The target was a CarD-like/TRCF RNAP-interacting domain-containing protein from Lachnospiraceae, possibly a single domain of it. The site comprised an exposed strand edge and the neighboring strands and loops.

Target sequence: MYPIGAYIVKSTNGVCKIEDIVNPDFVADSSKLYYKAMPLLDKSATLYIPVDKVDETMRLVMTESEADALLKKIPSINQIWISNEKERERNYKQAIQSNNPEQLIGIIKLIYQRKKTRQEQGKKTTTVDGRYFNLAENLLYSELELVLQKDKDEIYQMIKANCEA

Starting binder, an 81-residue minibinder: GDDDDDYIFINSRNPGAKDLIDLAKKLIKRIKRRFKRNGSSEEDEKELNELEKKLENEGDSMTEKELKEMARQFQKILDRQ

Backbone model:
């Protein structure tokens, strides 16, 4: 059970702060408790997450040690392989929904390479690539900024340097 | 995935009538997806249709208390799936 004030990552919503544990009066089961959580990417919103169903879609934010290890691991993280172009968006969605930072890095590396190759060919980034690159970056950066206490530019340079190594 | 998550998202800090209508609409979509996936009883389909029609016809004039009750009714249908 996560304490009030804990930071967690809810898949697709990103980092959330647990503000309270409640039984909302718009919920049928009066014995069912929910974490009342604020997404850091959308602070005007509220998530109500069932206390009894947090295992697969929710985790604590990384520790600083885990974040440092992740950054050092970036060169060895393989970009996602997509054998069927019709499946591209589905594979991007799966990586986002996995709640796994290595999966996020996998699609970031893939899309970054596709952007460079297309740019060399005089082509623009595809709409799908742009959307999922932004989503994956927002999710990853928001967690790393919180955990490492560094600004977005610092995190970007750290990731860029490790991707180019 | 994201469409089947059992969390509740409210686009405000405190749910008002508009938020509760939006919640009810999301619950209807979740119920319909589970009907497609799992099959459904005639009773559950009838109950959903009656509640959905009521929301469509009367939702803008319902109080927050009435909308919360309707959301609870949709959740009961969903939980039976």
């Amino acid at each position: 059970m996560y304490p009030i004030g804990a930071y967690i990552v809810k898949s697709t919503n990103g980092v959330c702060k647990i503000e309270d544990i409640v039984n909302p009066d718009f919920v049928a089961d009066s014995s069912k408790l929910y974490y009342k959580a604020m997404p850091l990417l959308d602070k005007s919103a509220t998530l109500y997450i069932p206390v009894d169903k947090v295992d697969e879609t929710m985790r604590l934010v990384m520790t600083e040690s885990e974040a440092d290890a992740l950054l050092k691991k970036i060169p060895s993280i393989n970009q996602i392989w997509i054998s069927n172009e019709k499946e591209r968006e589905r594979n991007y969605k799966q990586a986002i929904q996995s709640n796994n930072p290595e999966q996020l890095i996998g699609i970031i590396k893939l899309i970054y390479q596709r952007k460079k190759t297309r740019q060399e060919q005089g082509k623009k980034t595809t709409t799908v690539d742009g959307r999922y690159f932004n989503l994956a970056e927002n999710l990853l950066y928001s967690e790393l900024e919180l955990v490492l206490q560094k600004d977005k530019d610092e995190i970007y340079q750290m990731i860029k340097a490790n991707c180019e190594a | 995935g994201d469409d089947d998550d059992d969390y509740i998202f409210i686009n405000s800090r405190n749910p008002g009538a508009k938020d509760l209508i939006d919640l009810a609409k999301k619950l209807i979509k979740r119920i319909k997806r589970r009907f497609k996936r799992n099959g459904s009883s005639e009773e559950d389909e009838k109950e959903l249709n009656e509640l959905e029609k009521k929301l469509e016809n009367e939702g803008d004039s319902m109080t927050e208390k009435e909308l919360k009750e309707m959301a609870r009714q949709f959740q009961k249908i969903l939980d039976r799936q």

In the starting model, the binder's Ile8, Ile10, Ser12 and Arg13 made backbone hydrogen bonds along the target from Tyr48 to Ser44, while its first and third helices met the loop carrying the target's Phe26. All structures and effects here were computed rather than measured, by comparing how well predicted interfaces scored. Each candidate was made from the running best, initially the starting binder, and judged against it.

The first candidate carried F9Y, in the binder's strand, where Phe9 rested on the target's Ala45 and Leu47. It ranked far worse than the start. No reliable bound arrangement emerged, so the contacts could not explain why an added hydroxyl cost so much.

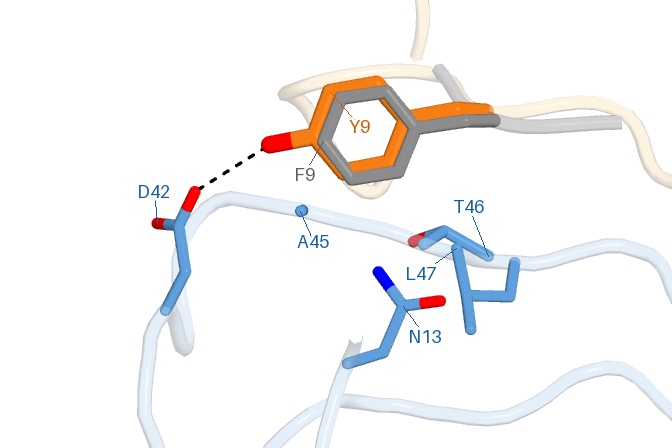
F9Y, with the old side chain in gray, the new one in orange, and target residues including Asp42, Ala45 and Leu47 in blue. Throughout, dashed lines are the polar contacts of just the one model drawn; a bond that most other predictions lack is treated as absent in the text.

L20V and K68Y changed the binder's first and third helices. Both original residues touched the target's Phe26, and Lys68 also formed a salt bridge with its Asp25. The calculation strongly disfavored the pair and could not place the binder with confidence. Either the missing charge or thinner cover over Phe26 may have been responsible.

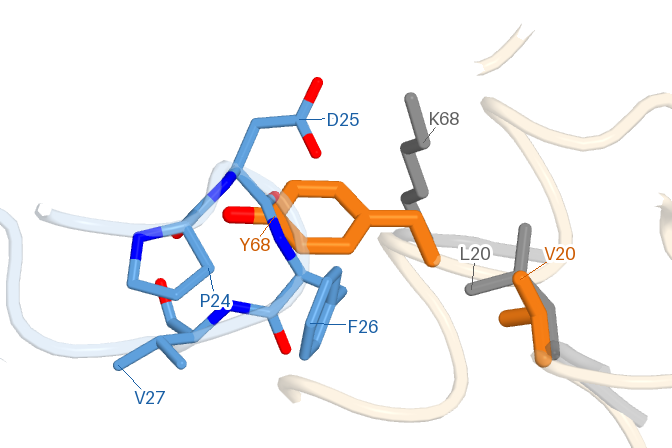
K68Y and L20V, laid onto the earlier pose, near target Asp25 and Phe26.

D6E lengthened a binder loop residue that lay against the target's Pro50 and paired with its Lys53, while I8V shortened a strand residue touching the target's Phe26 and Tyr48. Together they scored far below the running best. The binding geometry was uncertain; a poorly filled hydrophobic space and a displaced carboxylate were both plausible causes.

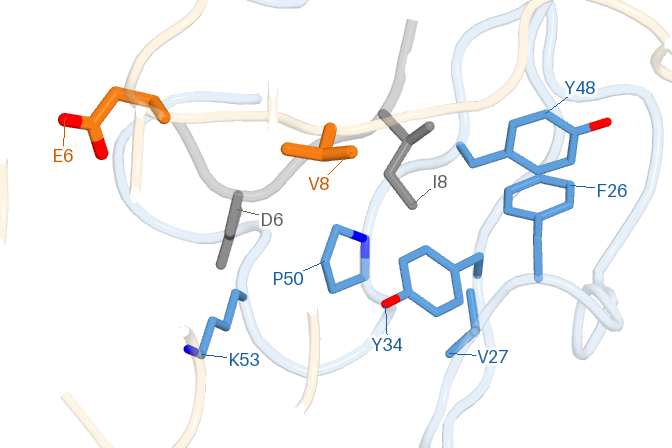
I8V and D6E on the earlier pose, with target Phe26, Tyr48, Pro50 and Lys53.

D2E, at a binder loop position without a consistent target contact, was combined with F9M, which replaced the ring over the target's Ala45 and Leu47. This candidate was predicted to impair binding. Met9 reached only Leu47, and Glu2 stayed unengaged. The binder's Ile10 gained contact with target Phe26 as its Leu20 lost it, and its Gln75 gave up hydrogen bonds to the target backbone. Position 9 seemed the likelier cause, though it was not isolated.

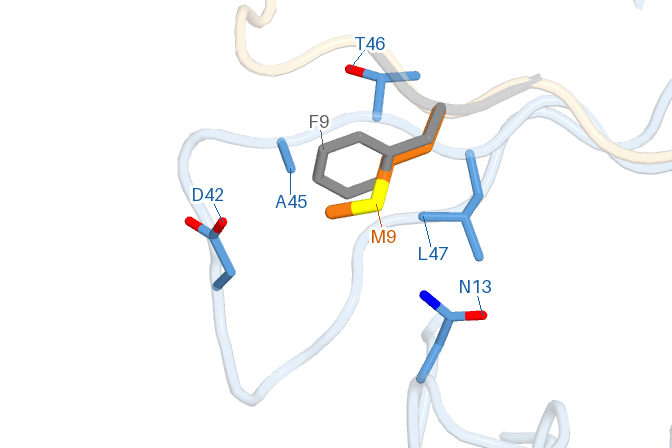
F9M beside target Asp42, Ala45 and Leu47.

I10V trimmed a methyl group from the binder's strand, where Ile10 leaned on the target's Tyr48 and shared a backbone hydrogen bond with its Thr46. The substitution ranked worse. Valine preserved both contacts, but the binder's Gln75 no longer bonded to the backbone of target Phe26 and Ala28, perhaps reflecting a small shift in how the binder sat.

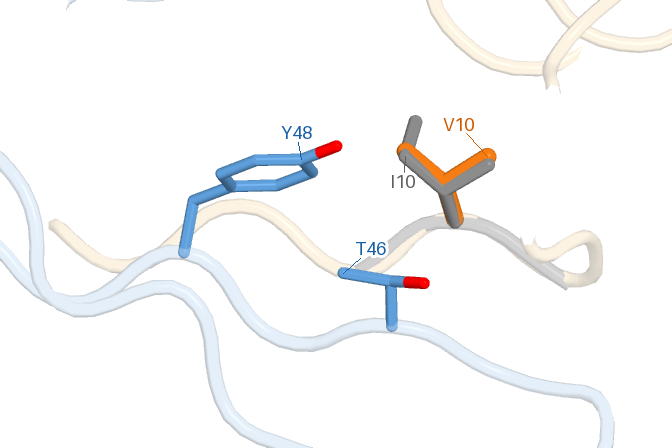
I10V with target Thr46 and Tyr48.

R13K was tried with K68M. In the loop after the binder's strand, Arg13 formed a salt bridge with the target's Glu19, lay against its Met38 and Ser44, and hydrogen-bonded to its Ser44, Ala45 and Thr46. Binder Lys68 met target Asp25 and Phe26. The combination was predicted to be very harmful, and no dependable complex was obtained. Lysine may have been a poor substitute for arginine's broad hydrogen-bonding group, and methionine could not pair with Asp25.

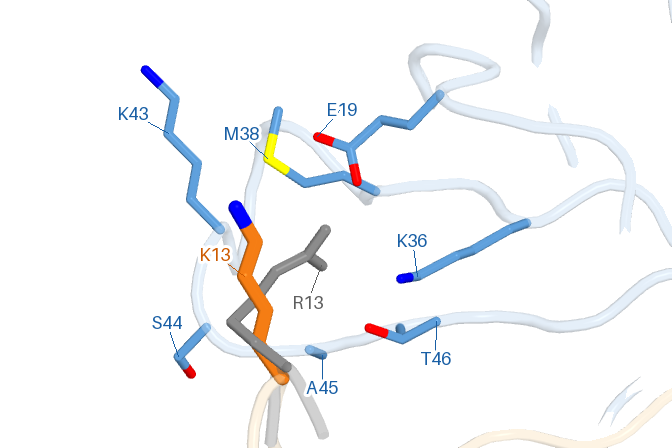
R13K among target Glu19, Met38, Ser44 and Thr46.

F9K put a flexible, positively charged side chain where the binder's Phe9 covered the target's Ala45 and Leu47. It scored above the start and became the running best. Lys9 still lay along Leu47 and formed a salt bridge with target Asp42, while binder Tyr7 gained a hydrogen bond to target Asn13. Since the similarly flexible but neutral methionine had not helped in its candidate, the charge probably mattered.

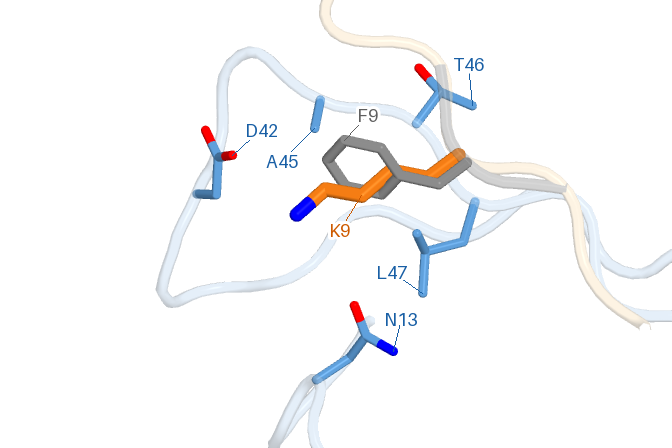
F9K with target Asn13, Asp42 and Leu47.

With Lys9 in place, D6A and K68R altered the binder's salt bridges to the target's Lys53 and Asp25, respectively; Lys68 also touched target Phe26. The candidate ranked far worse. Ala6 only grazed target Pro50 and Lys53, and Arg68 held Asp25 but left Phe26. Binder Ile8, Leu20 and Gln75 also drew away from target Tyr48, Phe26 and Val27, respectively, suggesting a broad loosening that either substitution could have begun.

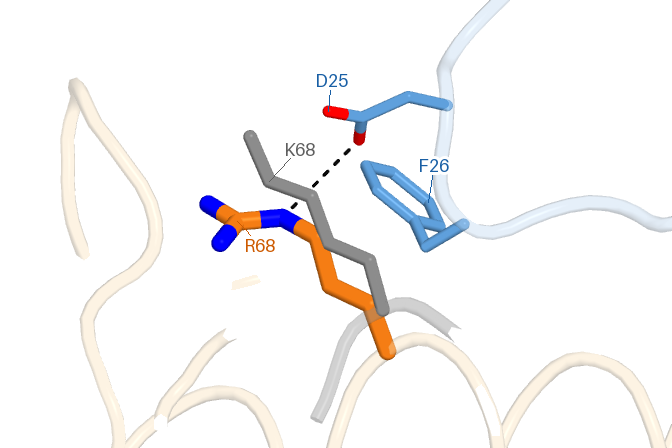
K68R next to target Asp25 and Phe26.

R13M removed the binder's charge facing the target's Glu19, and K68E reversed the one facing its Asp25. This pair was predicted to impair binding severely, and the binder's position was left unresolved. Neither new residue could keep the original salt bridge, and Glu68 may have been repelled by Asp25.

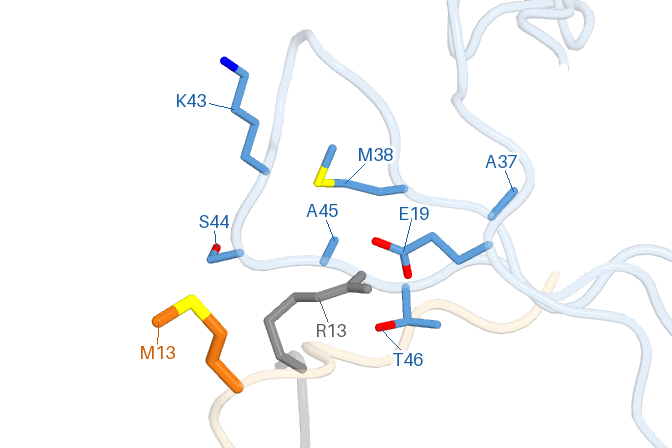
R13M, laid onto the earlier pose, near target Glu19, Met38 and Ser44.

S12H introduced a ring just beyond the binder's strand, where Ser12 made backbone hydrogen bonds with the target's Ser44 and Thr46. It was heavily disfavored by the calculation. No trustworthy pose was available to inspect, but histidine may have been too bulky for a place where the chains ran so close.

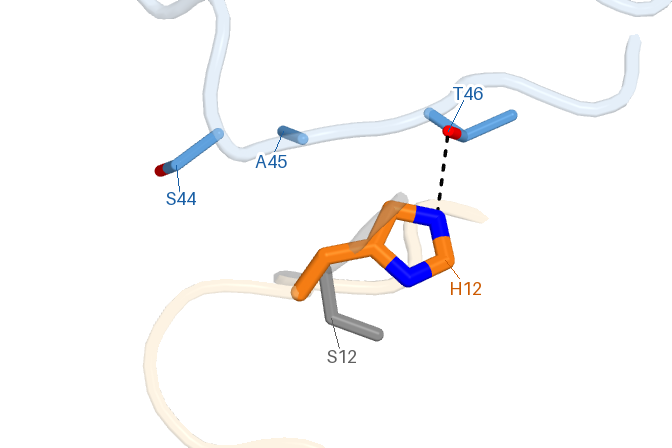
S12H alongside target Ser44, Ala45 and Thr46.

Y7F and I8Y changed adjacent binder residues. Tyr7 lay on the target's Lys10, Leu47 and Ile49 and hydrogen-bonded to its Asn13, while Ile8 contacted its Phe26 and Tyr48. The result scored far below the running best, without a well-defined binding mode. Losing the hydroxyl at position 7, adding bulk at position 8, or both could have accounted for this.

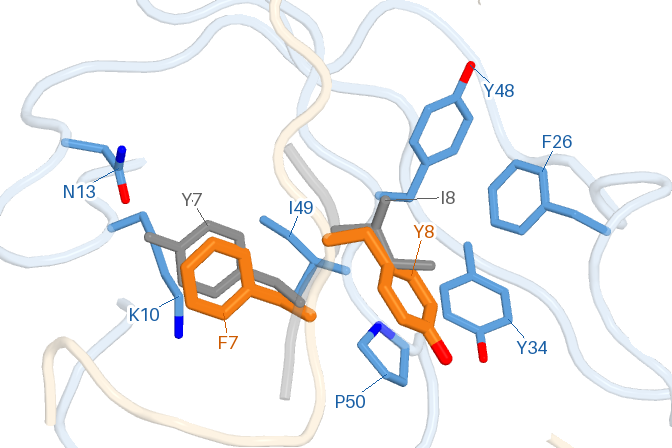
Y7F and I8Y with target Lys10, Asn13, Phe26 and Tyr48.

I10V was then made in the Lys9 background, where the binder's Ile10 touched both Phe26 and Tyr48 of the target. The substitution was predicted to be harmful. Val10 kept the backbone bond to target Thr46 but reached neither ring, and binder Asp6 came near the like-charged target Asp55. Having fallen short in both backgrounds, valine appeared too small for this position.

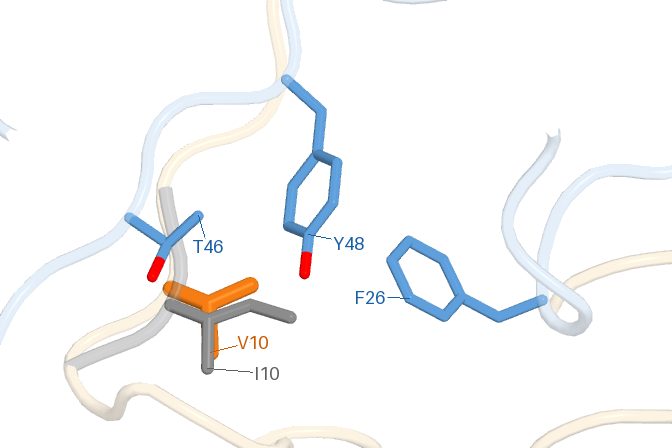
I10V with target Phe26, Thr46 and Tyr48.

R13Q replaced the binder arginine that engaged the target's Glu19, Met38 and Ser44, and L23V shortened a first-helix residue resting on the target's Phe26. The candidate ranked far worse and gave no convincing docked arrangement. Loss of the Glu19 salt bridge was a reasonable suspect, as was valine's shorter reach and lower preference for helices.

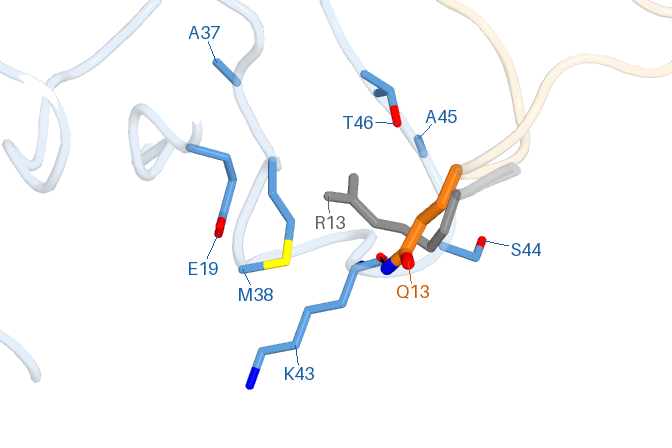
R13Q near target Glu19, Met38 and Ser44.

A71K placed a long side chain in the binder's third helix, where Ala71 just brushed the target's Phe26. A large loss of binding was predicted, and the binder could not be reliably positioned. Alanine's small size probably left room for the target's ring, which a charged lysine would have crowded.

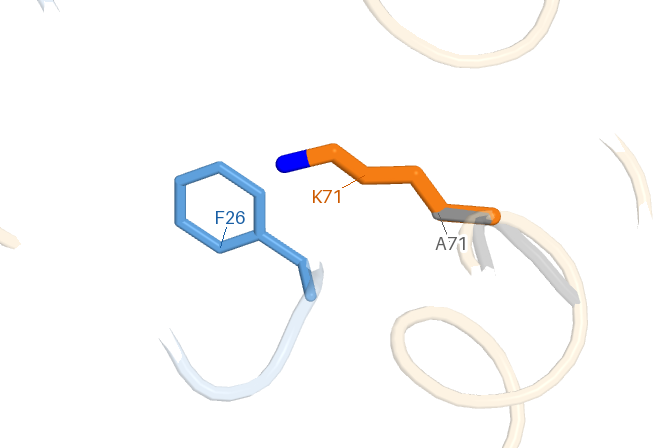
A71K, laid onto the earlier pose, beside target Phe26.

I8Y alone enlarged the binder strand residue that sat against the target's Phe26 and Tyr48. The calculation disfavored it by a wide margin. Tyr8 kept those contacts and its backbone bond, and even reached target Tyr34. However, binder Leu20 and Lys68 lost target Phe26, and binder Gln75 lost target Val27, as though the larger ring had wedged the helices away from the loop.

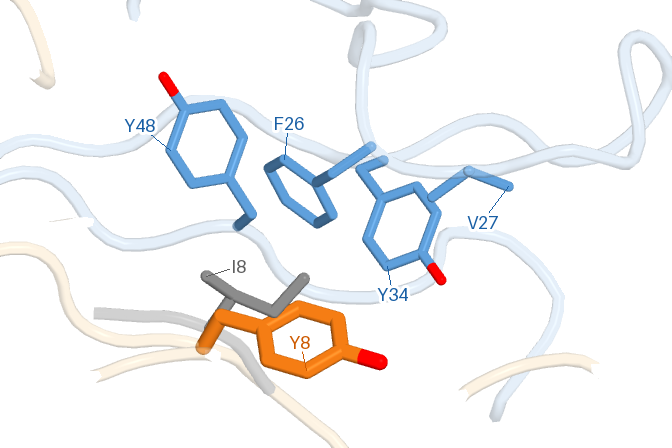
I8Y among target Phe26, Val27, Tyr34 and Tyr48.

D4Y changed the binder's acidic N-terminal loop, where Asp4 had only a glancing contact with the target's Thr12. It scored below the running best. Tyr4 found no lasting partner, and binder Asp6 switched from target Lys53 to target Lys10, coming close to the target's Asp55. The cost may therefore have arisen indirectly, through rearranged charge pairs.

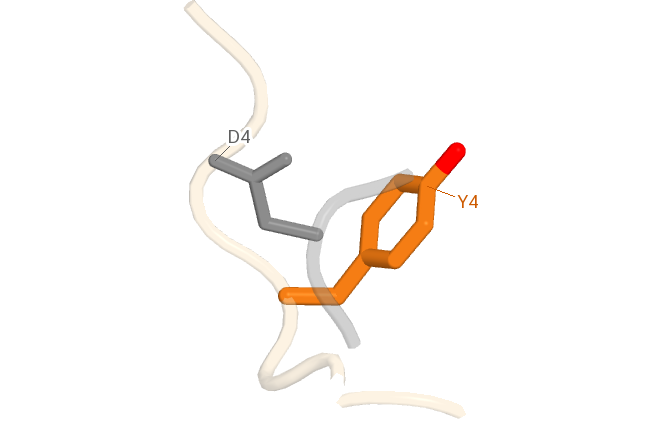
D4Y, with the old binder laid onto the new pose and no target residue close enough to be drawn.

K76V replaced a lysine in the binder's third helix that lay against the target's Ala28. It was predicted to be harmless, ranking about level with the running best, and was not carried forward. Val76 scarcely reached Ala28, which suggested that this contact contributed little.

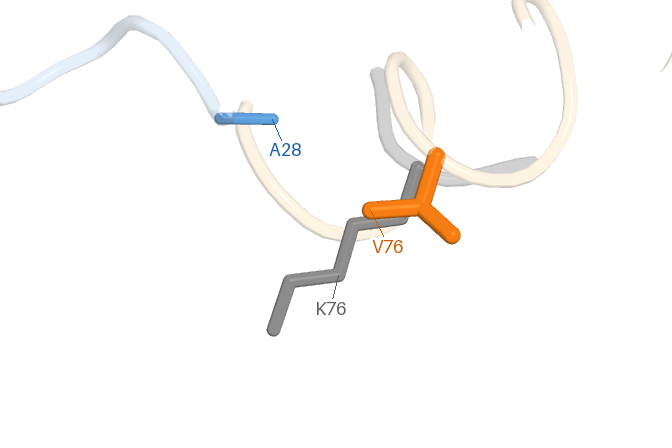
K76V beside target Ala28.

I8L reshaped the binder side chain against the target's Phe26 and Tyr48, and Q75T shortened a third-helix residue that touched the target's Val27 and bonded to the backbone of its Ala28. The pair was predicted to improve binding and became the running best. Leu8 retained Phe26 and the backbone bond to Tyr48, though not the packing against Tyr48, and Thr75 kept the glutamine's contacts. Binder Arg72 gained packing against target Asp25 and a backbone bond with Phe26, while binder Leu20 lost Phe26 and binder Asp79 approached the like-charged target Asp29. Closer seating of the third helix may have outweighed these costs, but neither substitution could be credited alone.

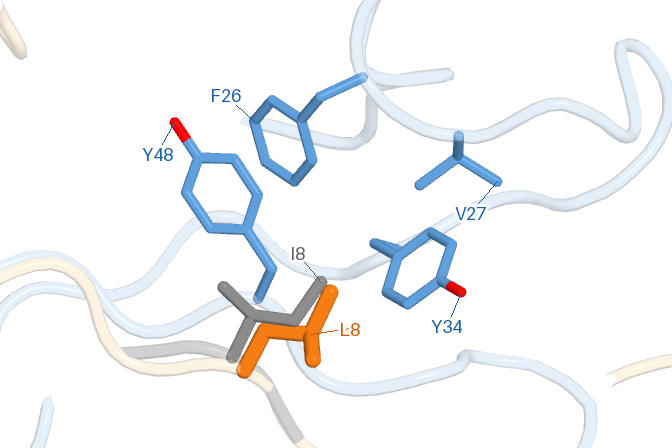
I8L with target Phe26, Val27, Tyr34 and Tyr48.

The best design overall carried I8L, F9K and Q75T. It ranked far better than the start, and its interface was predicted with confidence.

Final sequence: GDDDDDYLKINSRNPGAKDLIDLAKKLIKRIKRRFKRNGSSEEDEKELNELEKKLENEGDSMTEKELKEMARQFTKILDRQ

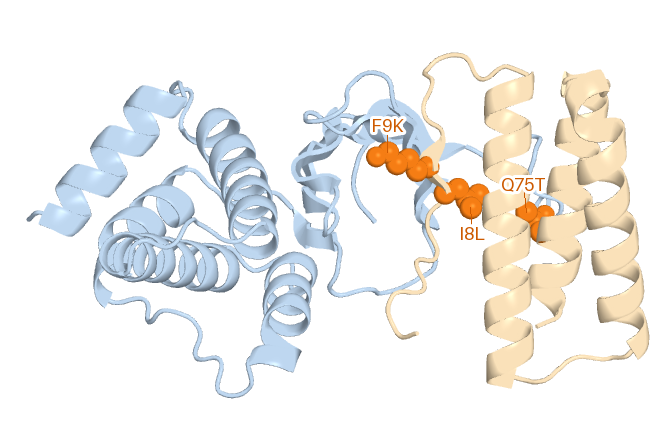
The final complex, with the target in pale blue, the binder in pale orange, and the side chains changed by I8L, F9K and Q75T as orange spheres.

Overall, the predictions favored a binder that paired its backbone with the target's Ser44, Thr46 and Tyr48 and surrounded the target's Phe26 with closely sized aliphatic groups. On the binder, that meant leucine or isoleucine at position 8, isoleucine at 10, leucine at 23 and a small residue at 71. Binder Arg72 and Thr75 held the target loop from Asp25 to Ala28, and binder Tyr7 covered target Leu47 and Ile49. Lysine was the preferred residue at position 9, although its salt bridge to target Asp42 did not persist in the final model.

Around that core, the predictions favored keeping binder Asp6, Arg13 and Lys68 opposite target Lys53, Glu19 and Asp25, respectively. Every candidate that altered them ranked far worse, even with charge conserved, though each carried a second substitution. The clearest things to avoid, because they were tested singly, were tyrosine at binder positions 4, 8 or 9, valine at 10, histidine at 12 and lysine at 71.